The target is a bacterial nuclear transport factor 2 family protein.

Target sequence: MTVLFDDRSDDELLLIFEPMMENCLAGSNEIDHARHVRDFTDRLRNIVTRENLESQCADYQPRLGRFGKREFVCLFRRESSVAVVWRQFFTNSEDEFVNQANFVLVDGRVLIDHCLVC

Starting minibinder sequence: QNENYIDYKNPEKAENQKKKQIRLLIRWFRKILREEPLSKKERKRLKHAIKILKKRLKKSRVVGGDAEVVLELIER

A model of the two together, with the target as the first chain:
């Protein structure tokens, strides 16, 4: 882990991560690829193409609606990343889901290198 | 070919990939519960997350697939 993550408390890290995840999910809700991948690493952007995002949205939105609230579960500091887990809800479902993301530092910038909602 | 990515153009393959990712996440969370120093509150919440994932795994076998939003999971 770089000095930046090691120097910050979990709460300080969450202040950084929360608006990034909010933007990411808003991009998916609106099917706005540029917004969705705004904070992704190049690696993740190459995986989550416009076609990929459109296919995901066509699959989940008719049944679940839009991403809704998130409730923090845990934050885990890894060797070169920080993993965060939230409970995730959708507007048109009472079911609970899990949102898991990994955050990394690339040239001093915090980026999302992984995100899975299931 | 990257096996960890969901191929949404092939519904059967996509469903199998989702199930694989859920199983890996459950395994990872169980490892965290065994090995990491968690508070009682964090431990309880993570156990709840595992319960959610197990429920999702059962539903992901239905015809037409559940709408599980999977962006990408990297193994290793």
């Amino acid at each position: 882990m770089t000095v930046l993550f090691d120097d910050r408390s979990d709460d300080e890290l969450l202040l950084i991560f929360e608006p990034m995840m909010e933007n990411c999910l808003a991009g998916s809700n609106e099917i706005d690829h540029a917004r969705h991948v705004r904070d992704f690493t190049d690696r993740l952007r190459n995986i989550v193409t416009r076609e990929n995002l459109e296919s995901q949205c066509a699959d989940y939105q008719p049944r679940l609606g839009r991403f809704g609230k998130r409730e923090f579960v845990c934050l885990f500091r890894r060797e070169s990343s920080v993993a965060v887990v939230w409970r995730q809800f959708f507007t048109n479902s009472e079911d609970e889901f899990v949102n898991q993301a990994n955050f990394v530092l690339v040239d001093g910038r915090v980026l999302i290198d992984h995100c899975l909602v299931c | 070919q990257n096996e960890n990515y969901i191929d949404y153009k092939n519904p059967e393959k996509a469903e199998n990939q989702k199930k694989k990712q859920i199983r890996l996440l459950i395994r990872w969370f169980r490892k965290i519960l065994r090995e990491e120093p968690l508070s009682k509150k964090e431990r309880k919440r993570l156990k709840h997350a595992i319960k959610i994932l197990k429920k999702r795994l059962k539903k992901s076998r239905v015809v037409g697939g559940d709408a599980e939003v999977v962006l990408e999971l990297i193994e290793r």

All structures and outcomes here are computed, so a prediction rather than an assay decides each comparison.

Round 1 assesses the binder replacement Leu25Asn, and the variant is predicted to underperform the starting design. Leu25, in the binder's first helix, rests against target Gln100. Asparagine only grazes that residue and target Leu116 and Cys118. Although binder Leu53 gains contact with target Cys118, a polar amide is probably a poor substitute for leucine in this partly covered space. Leu25 stays.

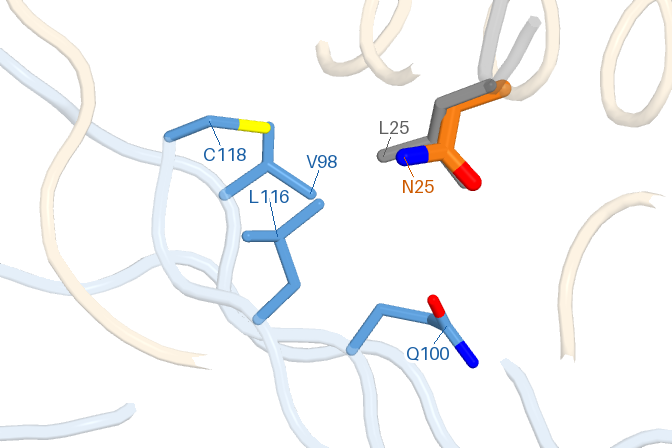
Leu25Asn, with the old side chain in gray, the new one in orange, and target Val98, Gln100, Leu116 and Cys118 in blue. These views use one predicted model apiece and draw its polar contacts as dashes; the discussion ignores those that don't recur across predictions.

Round 2 makes Val70Ala, and predicted affinity shows no real departure from the best design so far. Val70, in the binder's third helix, only brushes target Leu116, and alanine is similarly marginal against target His114. There seems to be little contact to lose by shortening this side chain. The replacement is not kept.

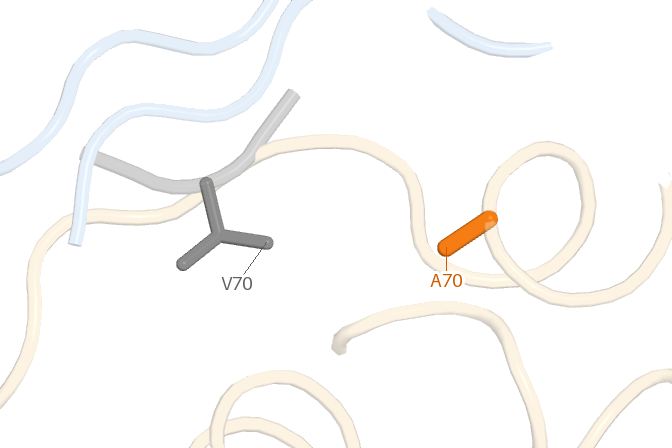
Val70Ala, with the old binder laid onto the new pose and no target residue near enough to draw.

Round 3 combines Ile22Tyr and Leu71Ser, and their computed effect on binding is strongly negative. In the first helix, tyrosine meets target Cys118 just as isoleucine does. In the third, neither leucine nor serine at position 71 holds a steady contact with the target. The contacts do not explain the loss, and neither replacement can be blamed alone. Both are dropped.

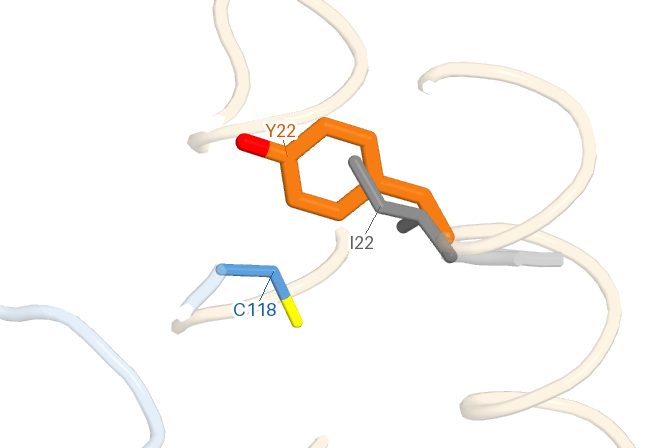
Ile22Tyr beside target Cys118.

Applied in round 4, Leu46His is predicted to be highly detrimental to binding. Leu46, in the binder's second helix, lies against the ring of target Phe76. With histidine there, the binder cannot be placed reliably, so no new contacts can be read. A polar imidazole plausibly suits this hydrophobic spot less well than leucine, which stays.

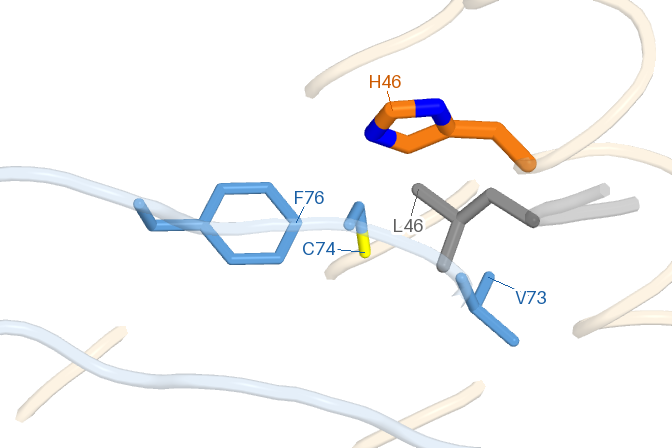
Leu46His with target Val73, Cys74 and Phe76.

For Phe29Lys and Val69Met in round 5, binding is expected to fall sharply. Phe29, in the first helix, covers target Val85 and Val98 on the strands, while Val69, in the third, skims target Leu116. The variant has no dependable pose. Putting a charged lysine against valines is a likely cause, though the methionine may contribute. Neither is kept.

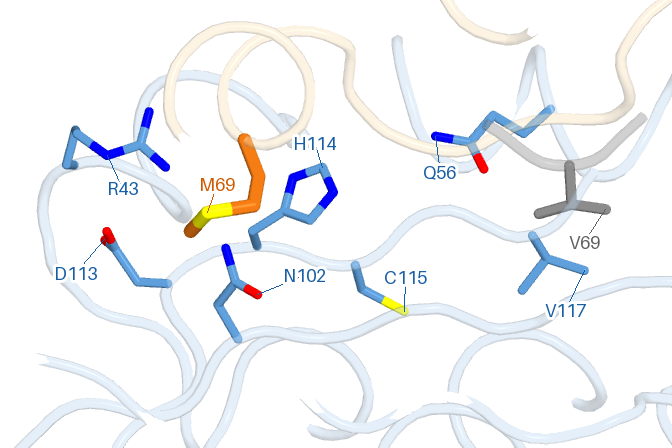
Val69Met, with the variant laid onto the earlier pose, near target residues including Arg43, His114, Cys115 and Val117.

The round 6 variant, Ile52Met with Leu71Phe, is seemingly a much weaker binder when modelled with the target. Ile52, in the second helix, nestles among target Arg87, Glu96, Phe97 and Val98, of which methionine retains only Glu96. Binder Phe71 just reaches target Leu116. Elsewhere, binder Glu36 loses its salt bridge to target Arg78, and a new hydrogen bond from binder Arg56 to the backbone of target Cys118 does not compensate. Flexible methionine may fill the site less well than branched isoleucine, but the pair leaves that unproven. Both are discarded.

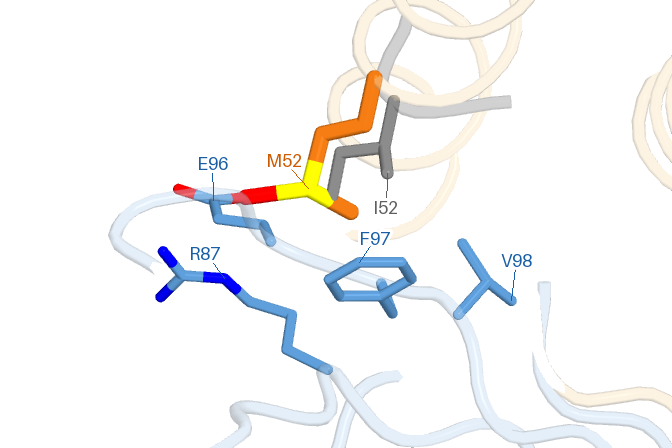
Ile52Met among target Arg87, Glu96, Phe97 and Val98.

Round 7 assesses Leu53Ala, and the binder is predicted to underperform the best design so far by a wide margin. Leu53 extends from the second helix to target Val98, which alanine hardly reaches. Because this replacement comes alone, it suggests that the hydrophobic bulk of leucine matters here, whether for covering Val98 or for supporting the binder's own fold. Leu53 stays.

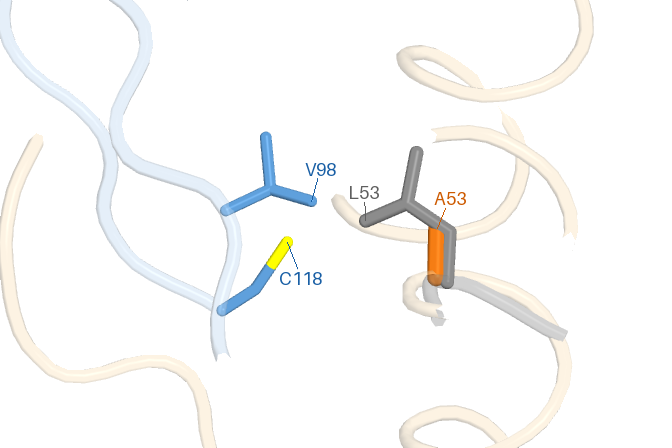
Leu53Ala with target Val98 and Cys118.

Round 8 pairs Trp28Tyr with Ile52Tyr, and predicted affinity declines steeply. Binder Trp28, in the first helix, lies over target Ala83 and Gln100, and binder Ile52 fills the site by target Phe97 and Val98. No reliable arrangement emerges for the variant. The smaller ring at 28 may leave a gap, or the added ring at 52 may crowd its neighbours. Neither is carried forward.

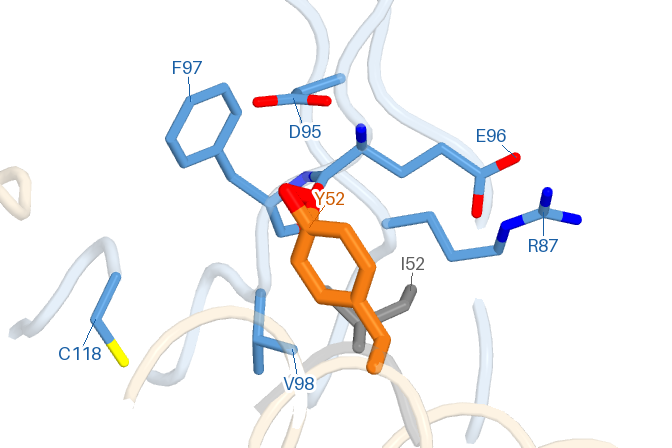
Ile52Tyr with target Arg87, Asp95, Glu96, Phe97, Val98 and Cys118.

In round 9, the modelled effect of Ile6Tyr and Glu68His on binding is neutral. Ile6, in the binder's opening loop, grazes target Asn52, and tyrosine adds only a light touch on target Asp59. Position 68, in the third helix, has no lasting target contact either way. Binder Asp66 gains a salt bridge to target Arg43 while binder Glu36 loses its bridge to target Arg78, changes that may offset each other. The starting design remains the best so far.

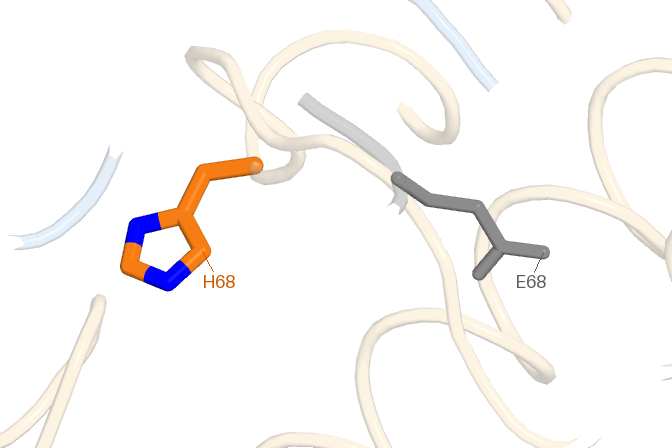
Glu68His, with the old binder laid onto the new pose and no target residue within drawing distance.

Applied together in round 10, Gln21Leu and Val62Ala are predicted to be beneficial for binding. In the first helix, Gln21 scarcely meets target Leu116, whereas leucine settles against it in a natural hydrophobic pairing. In the loop after the second helix, Val62 has no steady target contact, while alanine lightly touches target Asp59, Leu116, Val117 and Cys118. The pose also shifts, bringing binder Tyr5, Tyr8 and Leu53 against target Val48, Asp59 and Cys118, respectively. The smaller alanine may let the loop approach, but the credit cannot be divided. Both replacements are carried forward.

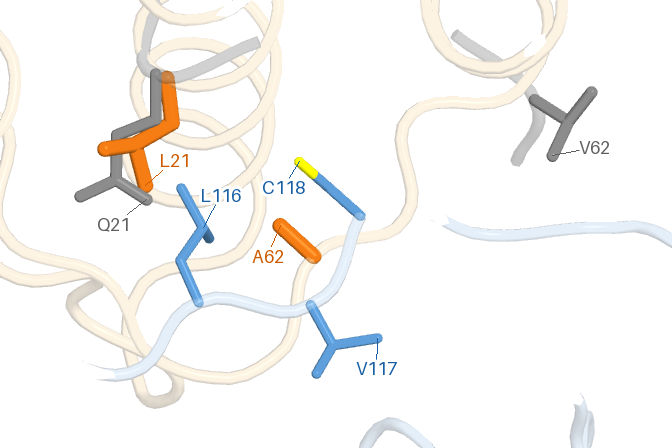
Val62Ala and Gln21Leu near target Leu116, Val117 and Cys118, with the old binder laid onto the new pose.

For Arg56Asn in round 11, binding is expected to rise. Arg56, in the second helix, forms a salt bridge with target Asp95, hydrogen bonds to the backbone of target Glu96, and leans on target Phe97 and Cys118. Asparagine gives up Asp95 but keeps the rest with a shorter side chain. Binder Lys59 and Arg61 now pair with Asp95, although Arg61 leaves target Leu64 and binder Val63 leaves target Phe67. The compact amide seems to preserve the hydrogen bond while making room for those charged neighbours. Asn56 is kept.

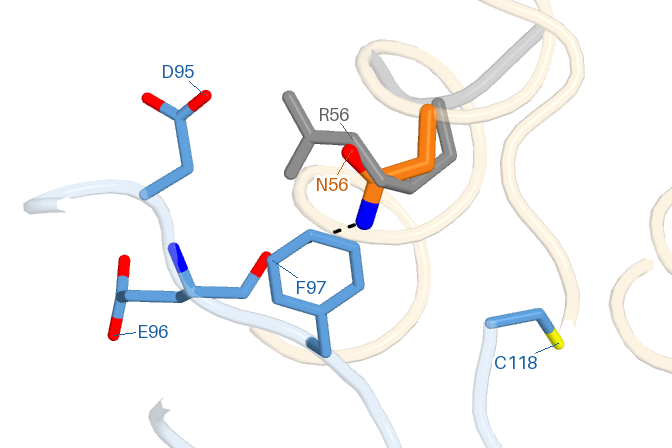
Arg56Asn with target Asp95, Glu96, Phe97 and Cys118.

Modelled in complex with the target, the Ile22Trp variant of round 12 appears to be a far weaker binder. Tryptophan still meets target Cys118, and binder Ala62 closes on that residue too, so lost contacts do not account for the result. As may be true of tyrosine in round 3, a large ring could be hard to accommodate here. Ile22 stays.

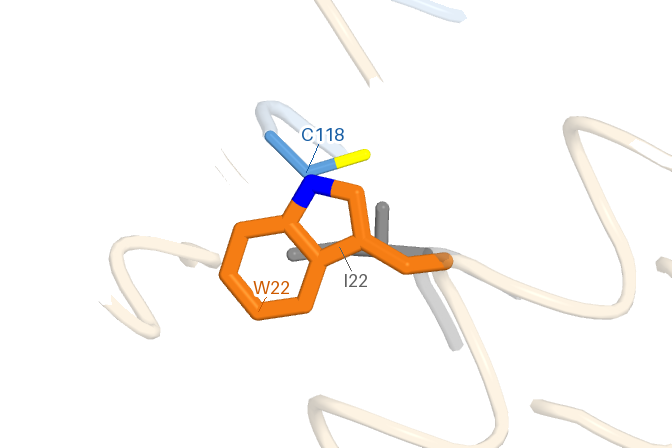
Ile22Trp beside target Cys118.

Round 13 assesses Ala62Phe with Val63Tyr, and the variant is predicted to underperform the best design so far. Binder Val63 sits against target Gln56 and Tyr60, and its backbone hydrogen bonds to that of target Val117. Tyrosine reaches further, to target Phe67 and Phe90, and hydrogen bonds to Gln56, while binder Phe62 makes a backbone hydrogen bond with target Arg63. However, the backbone pairing with Val117 disappears. The added bulk may pull the loop out of alignment, and both replacements are dropped.

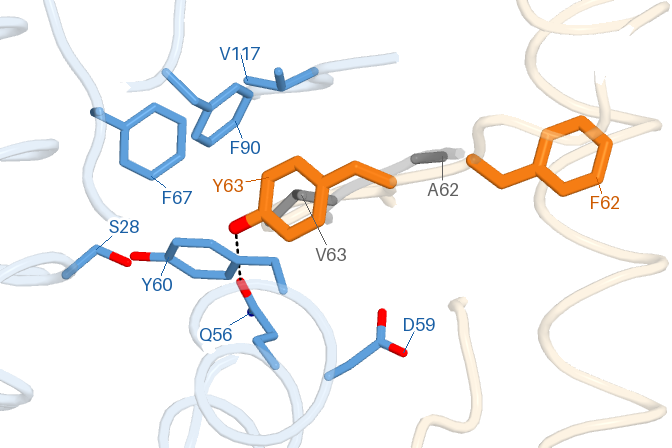
Val63Tyr and Ala62Phe amid target residues including Gln56, Tyr60, Phe67, Phe90 and Val117.

Round 14 brings Tyr8Arg and Leu21Val, and computed affinity declines. In the opening loop, arginine keeps tyrosine's contacts with target Ser55, Gln56 and Asp59 and adds a salt bridge to Asp59. Valine at 21 still meets target Leu116. The contacts offer no clear cause, though an exposed salt bridge may not repay the loss of a flat ring or of leucine's reach. Neither replacement is kept.

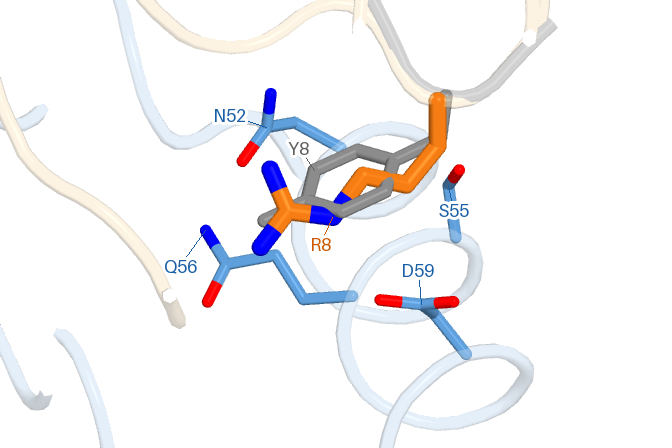
Tyr8Arg with target Asn52, Ser55, Gln56 and Asp59.

In round 15, the predicted effect of Asn56Leu and Val63Ser on binding is severely negative. The variant's placement is too uncertain to give contacts, so any explanation rests on what is removed. A leucine side chain cannot make asparagine's hydrogen bond to the backbone of target Glu96, and serine offers little hydrophobic surface to target Tyr60. Either loss could matter, and both replacements are discarded.

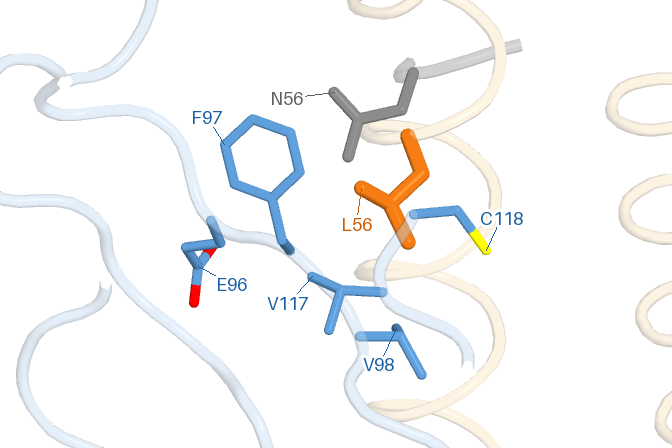
Asn56Leu, with the variant laid onto the earlier pose, near target Glu96, Phe97, Val98, Val117 and Cys118.

Applied in round 16, Leu21Phe and Leu53Tyr are predicted to be very detrimental to binding. Phenylalanine retains contact with target Leu116, and tyrosine with target Val98 and Cys118. Nearby, however, binder Leu25 loses target Gln100 and binder Phe29 loses target Val98, despite gains elsewhere at target Phe67 and Phe76. One or both rings may prop the first helix away from the strands. Both leucines stay.

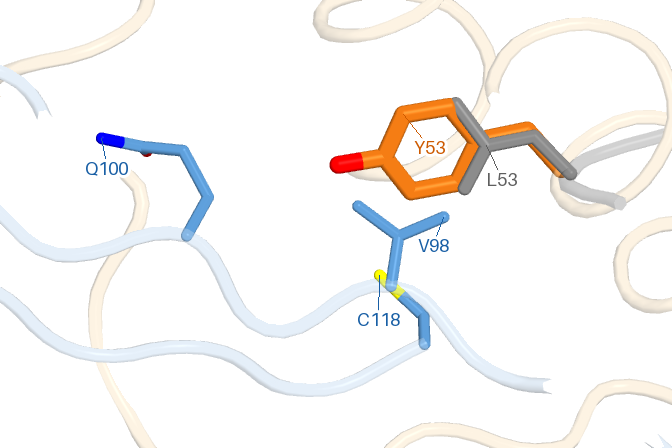
Leu53Tyr with target Val98, Gln100 and Cys118.

For Tyr8Phe and Ala49Gly in round 17, binding is expected to hold. Phenylalanine lies along target Ser55, Gln56 and Asp59 as tyrosine does, which suggests that the hydroxyl is dispensable. Position 49, in the second helix, only skims target Val98 as either alanine or glycine. Added contacts elsewhere, such as binder Trp28 with target Val85, bring no net advantage, and the pair is not adopted.

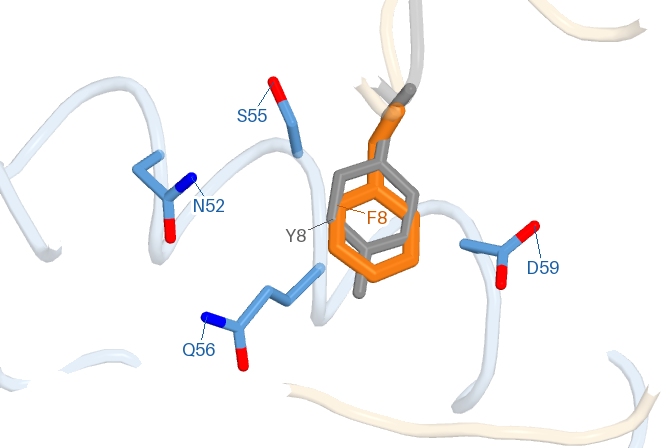
Tyr8Phe with target Asn52, Ser55, Gln56 and Asp59.

The round 18 variant, Val63Ile with Val70Leu, is seemingly a stronger binder in the modelled complex. Isoleucine keeps valine's contacts with target Gln56 and Tyr60 and extends its side chain to target Phe67, Phe90 and Val117. Unlike the tyrosine of round 13, it also preserves the backbone pairing with Val117. In the third helix, Leu70 rests on target His114, which valine only brushes. A modest increase in size appears to fill space without disturbing the loop, though neither replacement is tested alone. Both are carried forward.

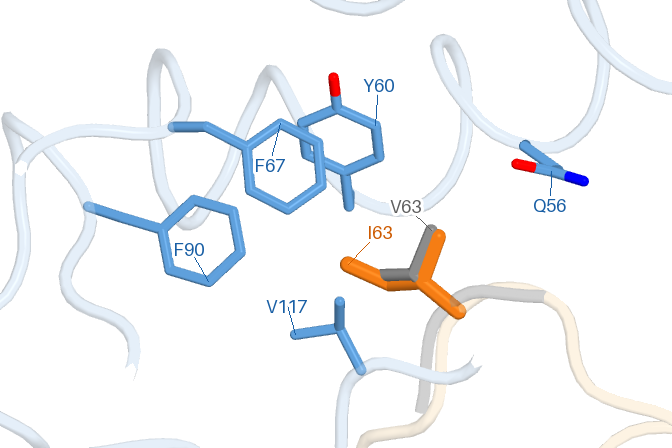
Val63Ile among target Gln56, Tyr60, Phe67, Phe90 and Val117.

Round 19 makes Arg61Glu, and predicted affinity stays level with the best design so far. Binder Arg61, in the loop after the second helix, forms a salt bridge with target Asp95 and lies against target Phe97. Glutamate keeps the Phe97 contact and pairs with target Arg63 instead. Having a partner for either charge probably explains why the reversal is tolerated. Arg61 is retained.

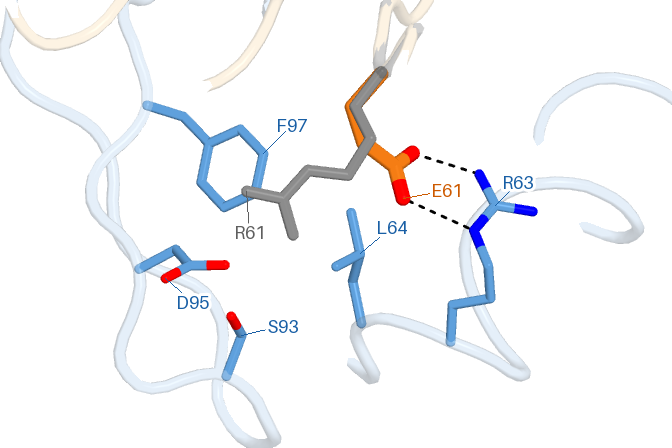
Arg61Glu with target Arg63, Leu64, Ser93, Asp95 and Phe97.

The best design overall comes from round 18 and carries Gln21Leu, Arg56Asn, Val62Ala, Val63Ile and Val70Leu. It is predicted to bind far better than the starting design, and its interface is modelled with confidence.

Final sequence: QNENYIDYKNPEKAENQKKKLIRLLIRWFRKILREEPLSKKERKRLKHAIKILKKNLKKSRAIGGDAEVLLELIER

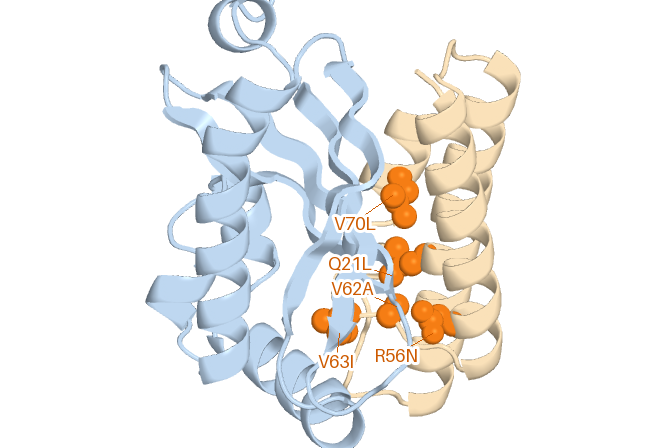
The whole final complex, with the target in pale blue, the binder in pale orange, and side chains that differ from the start as orange spheres.

Against this target, the predictions favor a closely fitted hydrophobic face over the strands. On the binder, that means Leu21 against target Leu116, Ile22 against Cys118, Leu25 and Trp28 against Gln100, and Phe29, Ile52 and Leu53 around Val98. Single replacements support isoleucine at binder position 22 and leucine at 25, 46 and 53, while the evidence for 21, 28, 29 and 52 comes from pairs.

Beside that face, they favor a compact hydrogen bond donor, binder Asn56, for the backbone of target Glu96. Paired replacements also point to a small residue at binder position 62, an isoleucine at 63 that reaches target Tyr60, Phe67 and Phe90 while its backbone pairs with Val117, and a leucine at 70 against target His114. Binder position 8 appears to accept tyrosine or phenylalanine, and position 61 either charge.

The predictions disfavor the polar residues tried at binder positions 25 and 46, trimming 53 to alanine, and a large ring at 22. With the less certain evidence of pairs, they also argue against lysine at 29, methionine at 52, leucine at 56, serine at 63, and aromatic rings at 21, 52, 53, 62 or 63. Extra bulk tends to fare best where it fills space and leaves the neighbouring contacts and backbone hydrogen bonds intact.